The target was the Fe/B12 periplasmic-binding domain-containing protein of a Nitrospirota bacterium, possibly a single domain of it.

Target sequence: MAKLEQLRVPVFLMSPKTMEDIFGHINTVGRLVGHEKEGRLVVQGLRDRLAEVGRRLTRAKRIRVFYVVNTDPLISIGSASFIHQMVELAGGENIAGRMTMPYPKVSLEEVIRKDPEVIIFPIGTTEGIPEAEQNGWRKWTGLSAVAHNRLYQVQGVLVNRPGPRVVEGIEVLAHLLHPELFSSKESAR

Starting nanobody (VHH), numbered sequentially along the chain: QVQLQESGGGLVQAGGSLRLSCAASEHIFSNYAMGWFRQAPGKEREFVAAITLSGRSTYYADSVKGRFTISRDNAKRTQYLQMSSLKPEDTAVYYCAAIPGITRLSPEEEYNYWGQGTQVTVSS

All structures and changes in binding described here came from computation, and none was measured.

The first step, E109->S in the binder's CDR3, increased predicted affinity. The glutamate had made no steady contact with the target, and the serine only grazed target S183. Elsewhere, binder N31 lost its contacts with target E168 and V172, and binder N112 lost a backbone hydrogen bond to target S184. These changes did not explain the gain, but the variant became the incumbent, the design against which new mutations were compared.

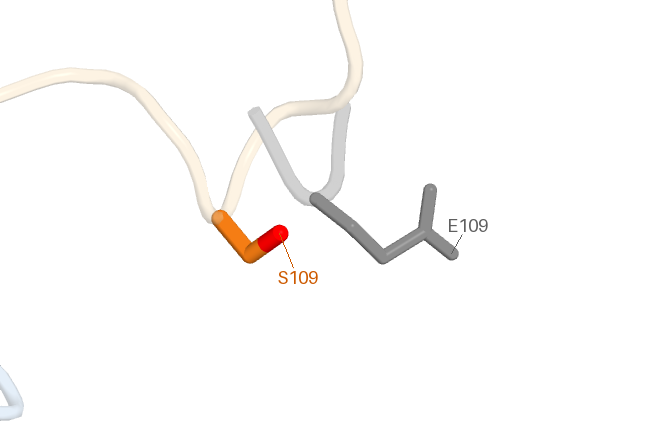
The site of E109->S, with no target residue near enough to draw; close-ups show the old side chain in gray, the new one in orange and target residues in blue. The close-ups each come from a single predicted structure, whose polar contacts are dashed; a bond that most other predictions lack is treated as absent in the text.

With T52->S in CDR2, predicted affinity decreased sharply. The threonine had only brushed target E131 and Q153, yet the serine variant could not be placed on the target with confidence. Serine keeps the hydroxyl but lacks the methyl group, which may have helped to shape the loop that presented binder L53 and S54 to the target.

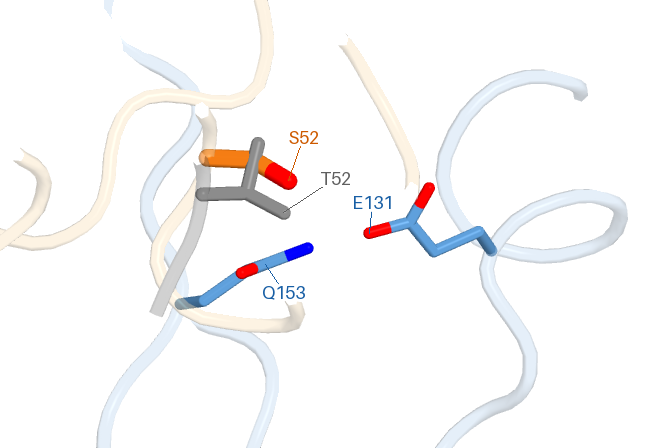
T52->S beside target E131 and Q153.

The next step, N112->V in CDR3, lowered predicted affinity. The asparagine had rested against target H175 and hydrogen-bonded to the backbone of target F182. Valine gave up that bond, lay against both residues and made a backbone hydrogen bond to target S184. Binder N31 regained its earlier contacts, but the salt bridge between binder E26 and target R165 disappeared. In this background the added packing apparently did not offset the polar losses, and the incumbent stayed.

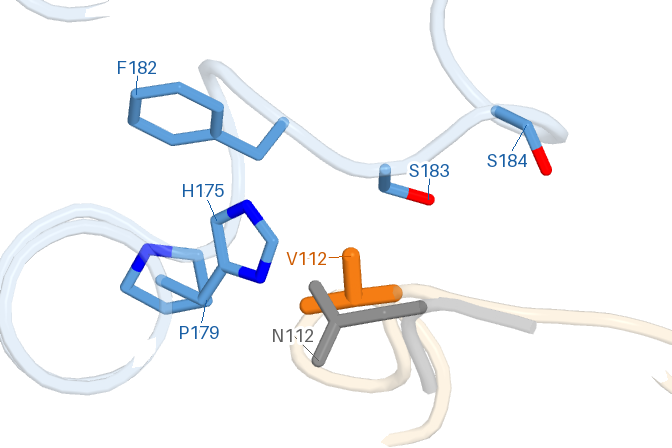
N112->V with target H175, P179, F182, S183 and S184.

Predicted affinity also decreased after I102->S in CDR3. Isoleucine had leaned on target Y152, whereas the smaller, polar serine made only glancing contact with target N149, L151 and Y152. Binder T52 gained a hydrogen bond to target E131 and binder N31 shifted its contacts, while the bridge from binder E26 to target R165 was again lost. Weaker packing on the tyrosine may have mattered in this version of the loop. The mutation was not kept.

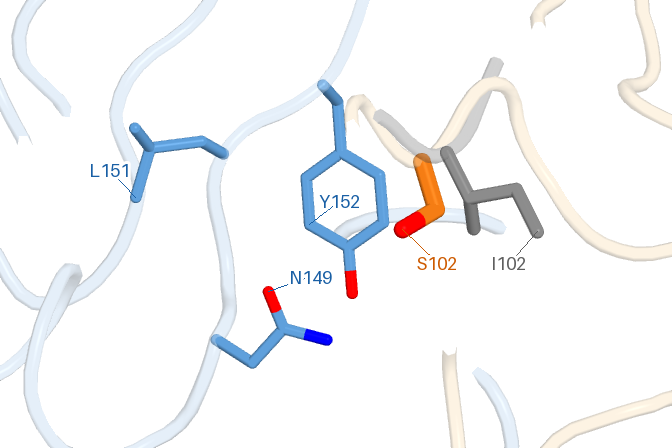
I102->S next to target N149, L151 and Y152.

At the neighbouring position, T103->I caused a large decrease in predicted affinity. The threonine had hydrogen-bonded to target R138 and the backbone of target L151, paired its own backbone with that of L151, and packed along the target strand from L151 to Q153. Isoleucine is bulkier and has no hydroxyl, and no reliable complex was modelled with it. The loop as it then stood seemed unable to accommodate the exchange.

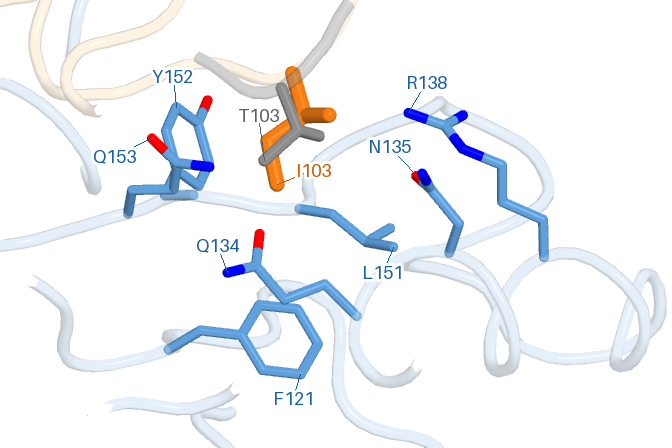
T103->I among target F121, Q134, N135, R138 and L151 to Q153.

Y113->H, at the end of CDR3, reduced predicted affinity steeply. The tyrosine had lain against H175 on a target helix, and with histidine in its place the binding mode became uncertain. A smaller, more polar ring may have covered the target histidine less well or given less support to the base of the loop.

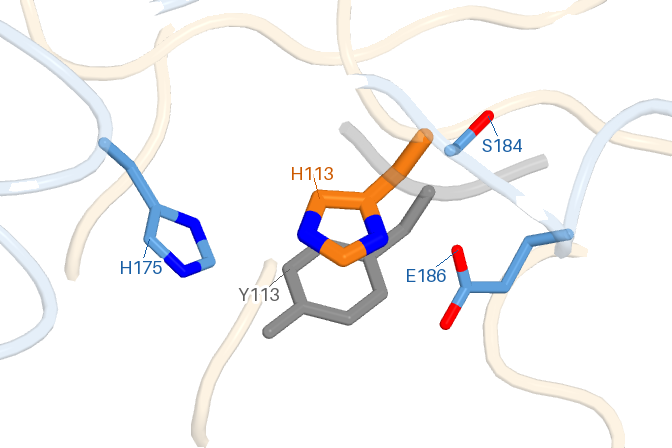
Y113->H with target H175, S184 and E186.

When R104->Q was tried in CDR3, predicted affinity fell far below the incumbent's. The arginine had pressed against target R138, bringing like charges together. Glutamine removed the binder's charge at this spot, yet the variant had no dependable placement on the target. Relieving the apparent repulsion was therefore not sufficient by itself.

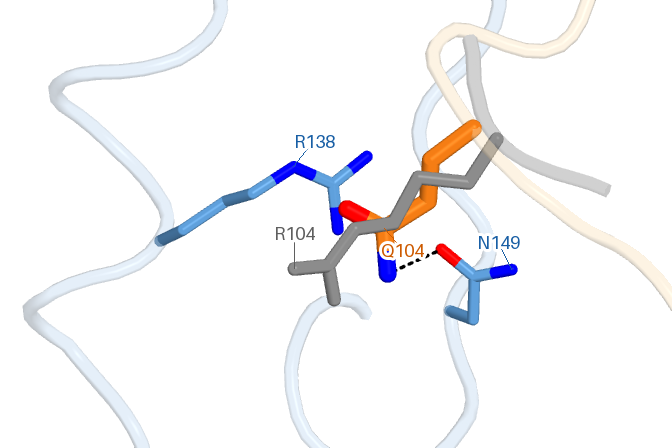
R104->Q near target R138 and N149.

A large decrease in predicted affinity followed Y111->D, also in CDR3. The tyrosine had only skimmed target S183 and S184, but with a short, acidic aspartate there the model found no convincing complex. So little contact could hardly account for the loss, which suggested that the ring served the binder's own structure.

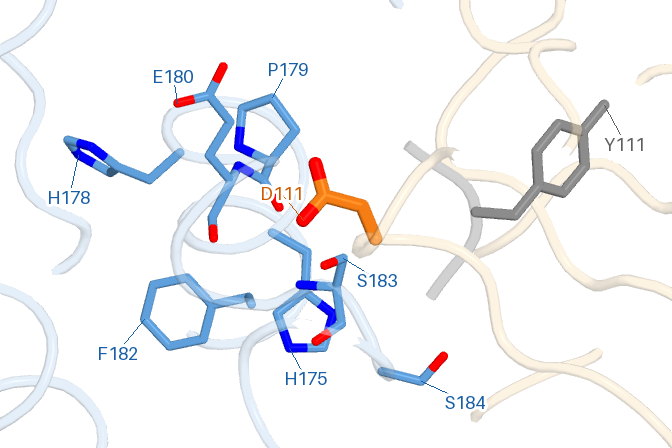
Y111->D laid onto the incumbent's pose, with target H175, H178 to E180 and F182 to S184.

The opposite charge, Y111->R, likewise decreased predicted affinity greatly. The tyrosine's light contact with target S183 and S184 again gave way to an unresolved binding mode. Because an acid and a base had both fared poorly, loss of the aromatic ring was a likelier cause than the sign of the charge.

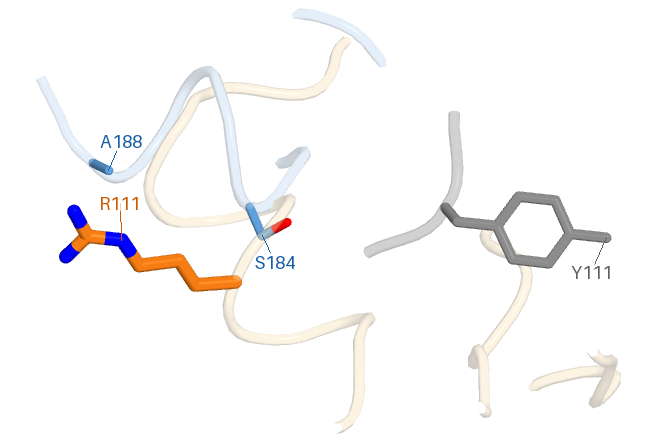
Y111->R superposed on the incumbent's pose, with target S184 and A188.

One step combined N31->S in CDR1, S54->L in CDR2 and R104->Y in CDR3, and predicted affinity dropped sharply. In the incumbent, binder N31 had packed against target L158, binder S54 had hydrogen-bonded to target E131 and through its backbone to Q153, and binder R104 had lain against target R138. The variant yielded no trustworthy complex. Leucine could not have kept the side-chain bond to the glutamate, but the loss could not be assigned to any one mutation.

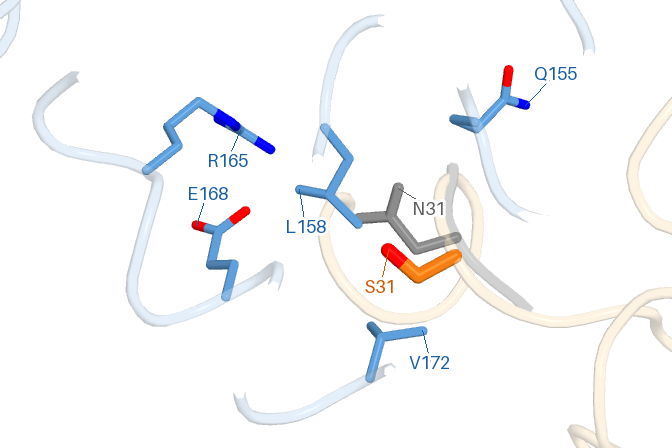
N31->S laid onto the incumbent's pose, with target Q155, L158, R165, E168 and V172.

Another step combined T103->I, R104->G and N112->V, all in CDR3, and predicted affinity increased. Binder I103 kept the backbone pairing with target L151 and the packing along that strand, and extended its reach to target F121 and Q134. Although the threonine hydroxyl was gone, the backbone now hydrogen-bonded to target R138 and N149. Binder G104 only grazed those two residues and no longer set a positive charge beside R138. Binder V112 rested on target H175 and bonded through its backbone to target S184, while binder N31 recovered its contacts with target E168 and V172.

Both T103->I and N112->V had lowered predicted affinity on their own, so their effects depended on context. Glycine may have supplied the room or backbone freedom that the isoleucine needed, although R104->G was never tested alone. All three mutations passed into the new incumbent.

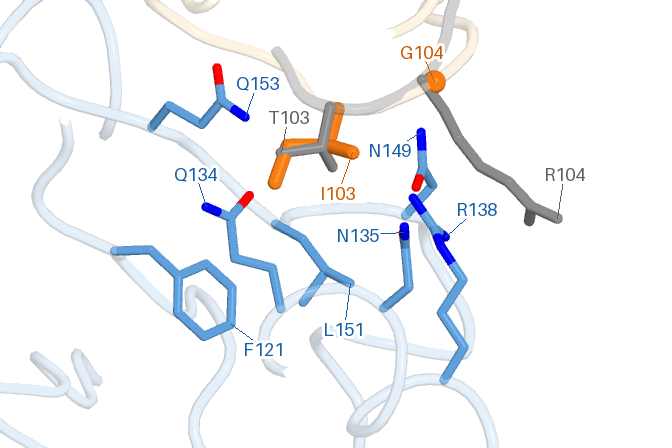
T103->I and R104->G with target F121, Q134, N135, R138, N149, L151 and Q153.

Predicted affinity decreased steeply with L53->V in CDR2. The leucine had spread across target I123, Q153, V154 and Q155, with a backbone hydrogen bond to Q153. The valine variant could not be positioned reliably. Valine is also hydrophobic, but it is shorter and branches nearer the backbone, so this patch of target strands probably required the reach and shape of leucine.

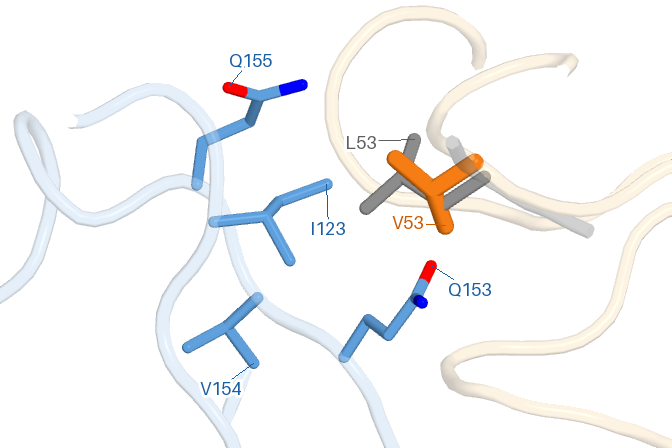
L53->V against target I123, Q153, V154 and Q155.

Y111->N in CDR3 produced a large fall in predicted affinity. In this incumbent the tyrosine just touched target S183, and its replacement left the complex poorly defined. Asparagine is neutral, which strengthened the inference that the missing ring, more than any added charge, lay behind the losses at this position.

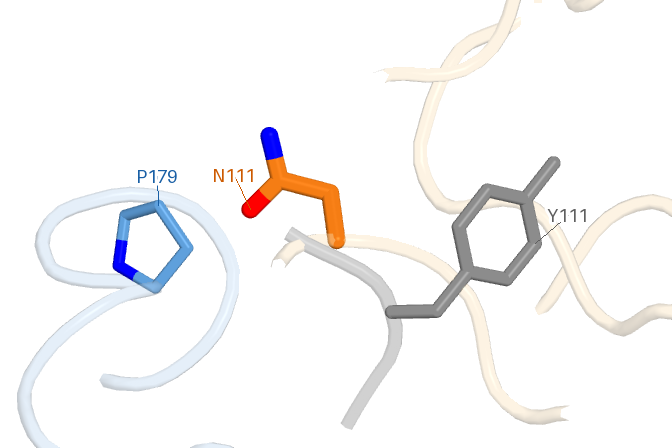
Y111->N with target P179.

The mutation I99->S, near the start of CDR3, raised predicted affinity. Neither side chain held a steady contact with the target, so the effect was presumably indirect. Binder P100 came to pack against target Y152, binder I102 against target N149, and binder E110 formed a hydrogen bond to target Y152. In exchange, binder H27 and N31 lost their hydrogen bonds to target E168, and binder L53 left target Q155. The smaller residue may have let CDR3 settle around the target tyrosine, and this variant took over as incumbent.

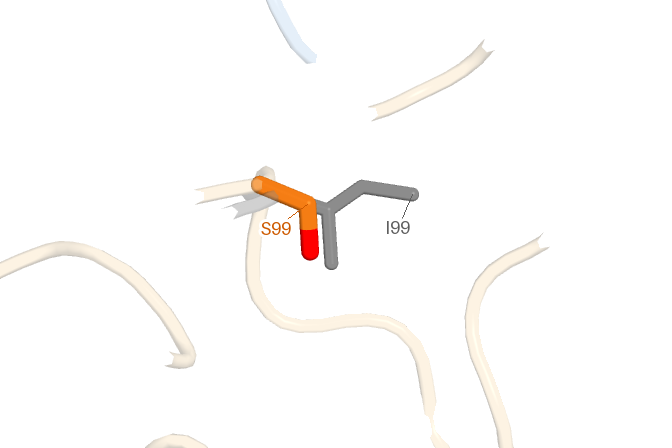
The site of I99->S, with no target residue close enough to draw.

After Y111->A in CDR3, predicted affinity was much lower. A complex was still modelled, in which a backbone hydrogen bond to target S183 replaced the tyrosine's faint contact. Binder H27 and N31 regained their bonds to target E168, but binder P100 came away from target Y152, binder N31 left target L158, and the salt bridge from binder E26 to target R165 broke. These distant changes fitted a role for the tyrosine in holding CDR3 in shape.

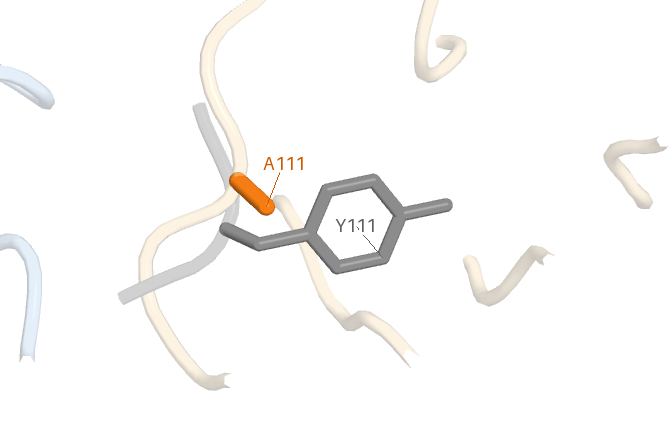
The site of Y111->A, where no target residue lies near enough to be shown.

Together, Y32->L in CDR1 and I102->L and E110->Y in CDR3 decreased predicted affinity by a wide margin. Binder Y32 had packed against target V172 and H175 and hydrogen-bonded to the latter, whereas leucine made no lasting contact. Binder L102 kept contact with target Y152 but not N149. Binder E110 had hydrogen-bonded to target Y152 and lain against it and P179, while its replacement rested on target N149 instead. The whole binder shifted, gaining some CDR1 contacts but losing the links from binder E26 and S54 to target R165 and E131. The individual contributions could not be separated.

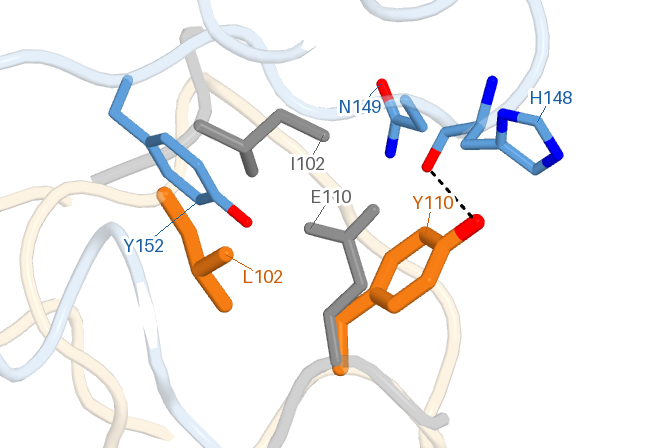
E110->Y and I102->L with target H148, N149 and Y152, the old binder laid onto the new pose.

P107->K in CDR3 brought a steep decrease in predicted affinity. The proline had no persistent contact with the target, yet the lysine variant lacked a well-defined binding mode. Contacts offered no explanation, although proline restricts the backbone and may have stabilised the turn of the loop.

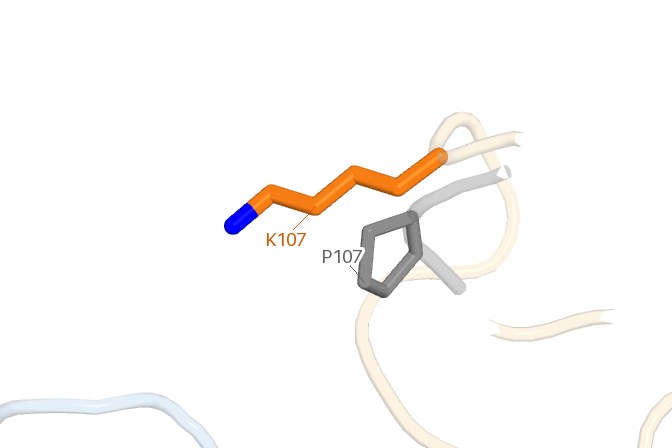
P107->K laid onto the incumbent's pose, with no target residue in drawing range.

I102->S was then tried in the remodelled CDR3, and predicted affinity increased. The isoleucine had packed against target N149 and Y152, and the serine kept contact with Y152, which it had only brushed in the earlier background. Binder I103 moved from target F121 and Q134 towards R138, and binder L105 gained a backbone hydrogen bond to target N149. The intervening mutations had probably reshaped the loop so that a small residue now fitted, and the change was retained.

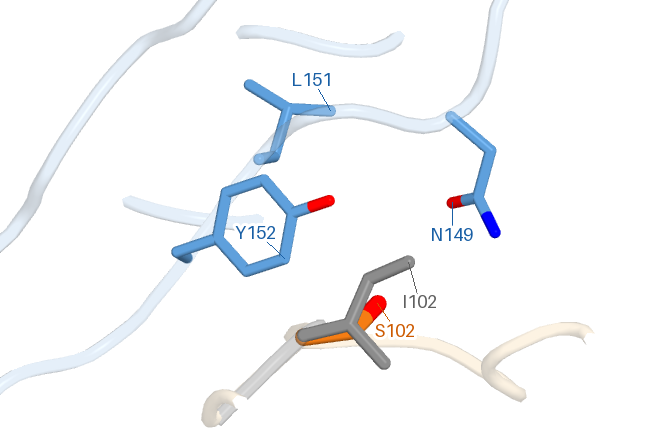
I102->S beside target N149, L151 and Y152.

This variant was the best overall, with predicted affinity far above that of the starting nanobody. It carried I99->S, I102->S, T103->I, R104->G, E109->S and N112->V, all in CDR3, and its interface was modelled with confidence.

Final sequence: QVQLQESGGGLVQAGGSLRLSCAASEHIFSNYAMGWFRQAPGKEREFVAAITLSGRSTYYADSVKGRFTISRDNAKRTQYLQMSSLKPEDTAVYYCAASPGSIGLSPESEYVYWGQGTQVTVSS

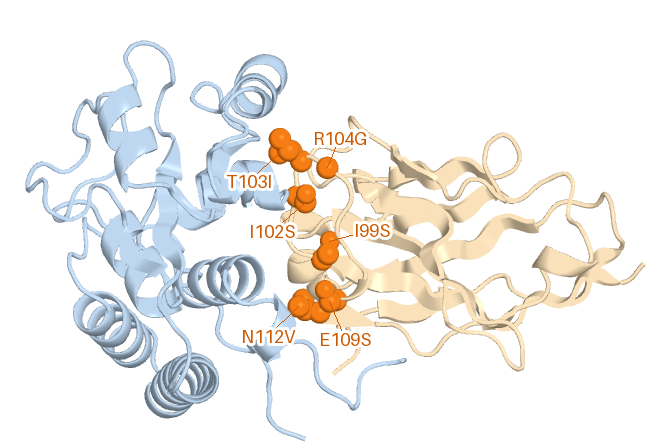
The whole final complex, with the target in pale blue, the binder in pale orange and the side chains that differ from the start as orange spheres.

The predictions favored a binder that gripped the target strand from L151 to Q155 and the helix bearing V172 and H175. Along the strand, binder G101 and I103 paired their backbones with target Q153 and L151, binder L53 supplied a hydrophobic side chain of sufficient reach, and binder P100, S102 and the hydrogen-bonding E110 surrounded target Y152. Target H175 was covered by the aromatic Y32 and Y113 of the binder, together with its P100 and V112. Polar partners completed the rim, with binder E26 meeting target R165, binder H27 meeting target E168 and binder S54 meeting target E131.

Within CDR3, the predictions favored serine at 99 and 109, and a hydrophobic I103 when accompanied by G104 and V112, with serine at 102 preferred only in the remodelled loop. They disfavored shortening binder L53, exchanging binder Y113 for histidine and introducing isoleucine at 103 alone. They also argued for leaving binder T52, P107 and especially Y111 in place, since these residues made little or no contact with the target yet probably shaped the loops that did.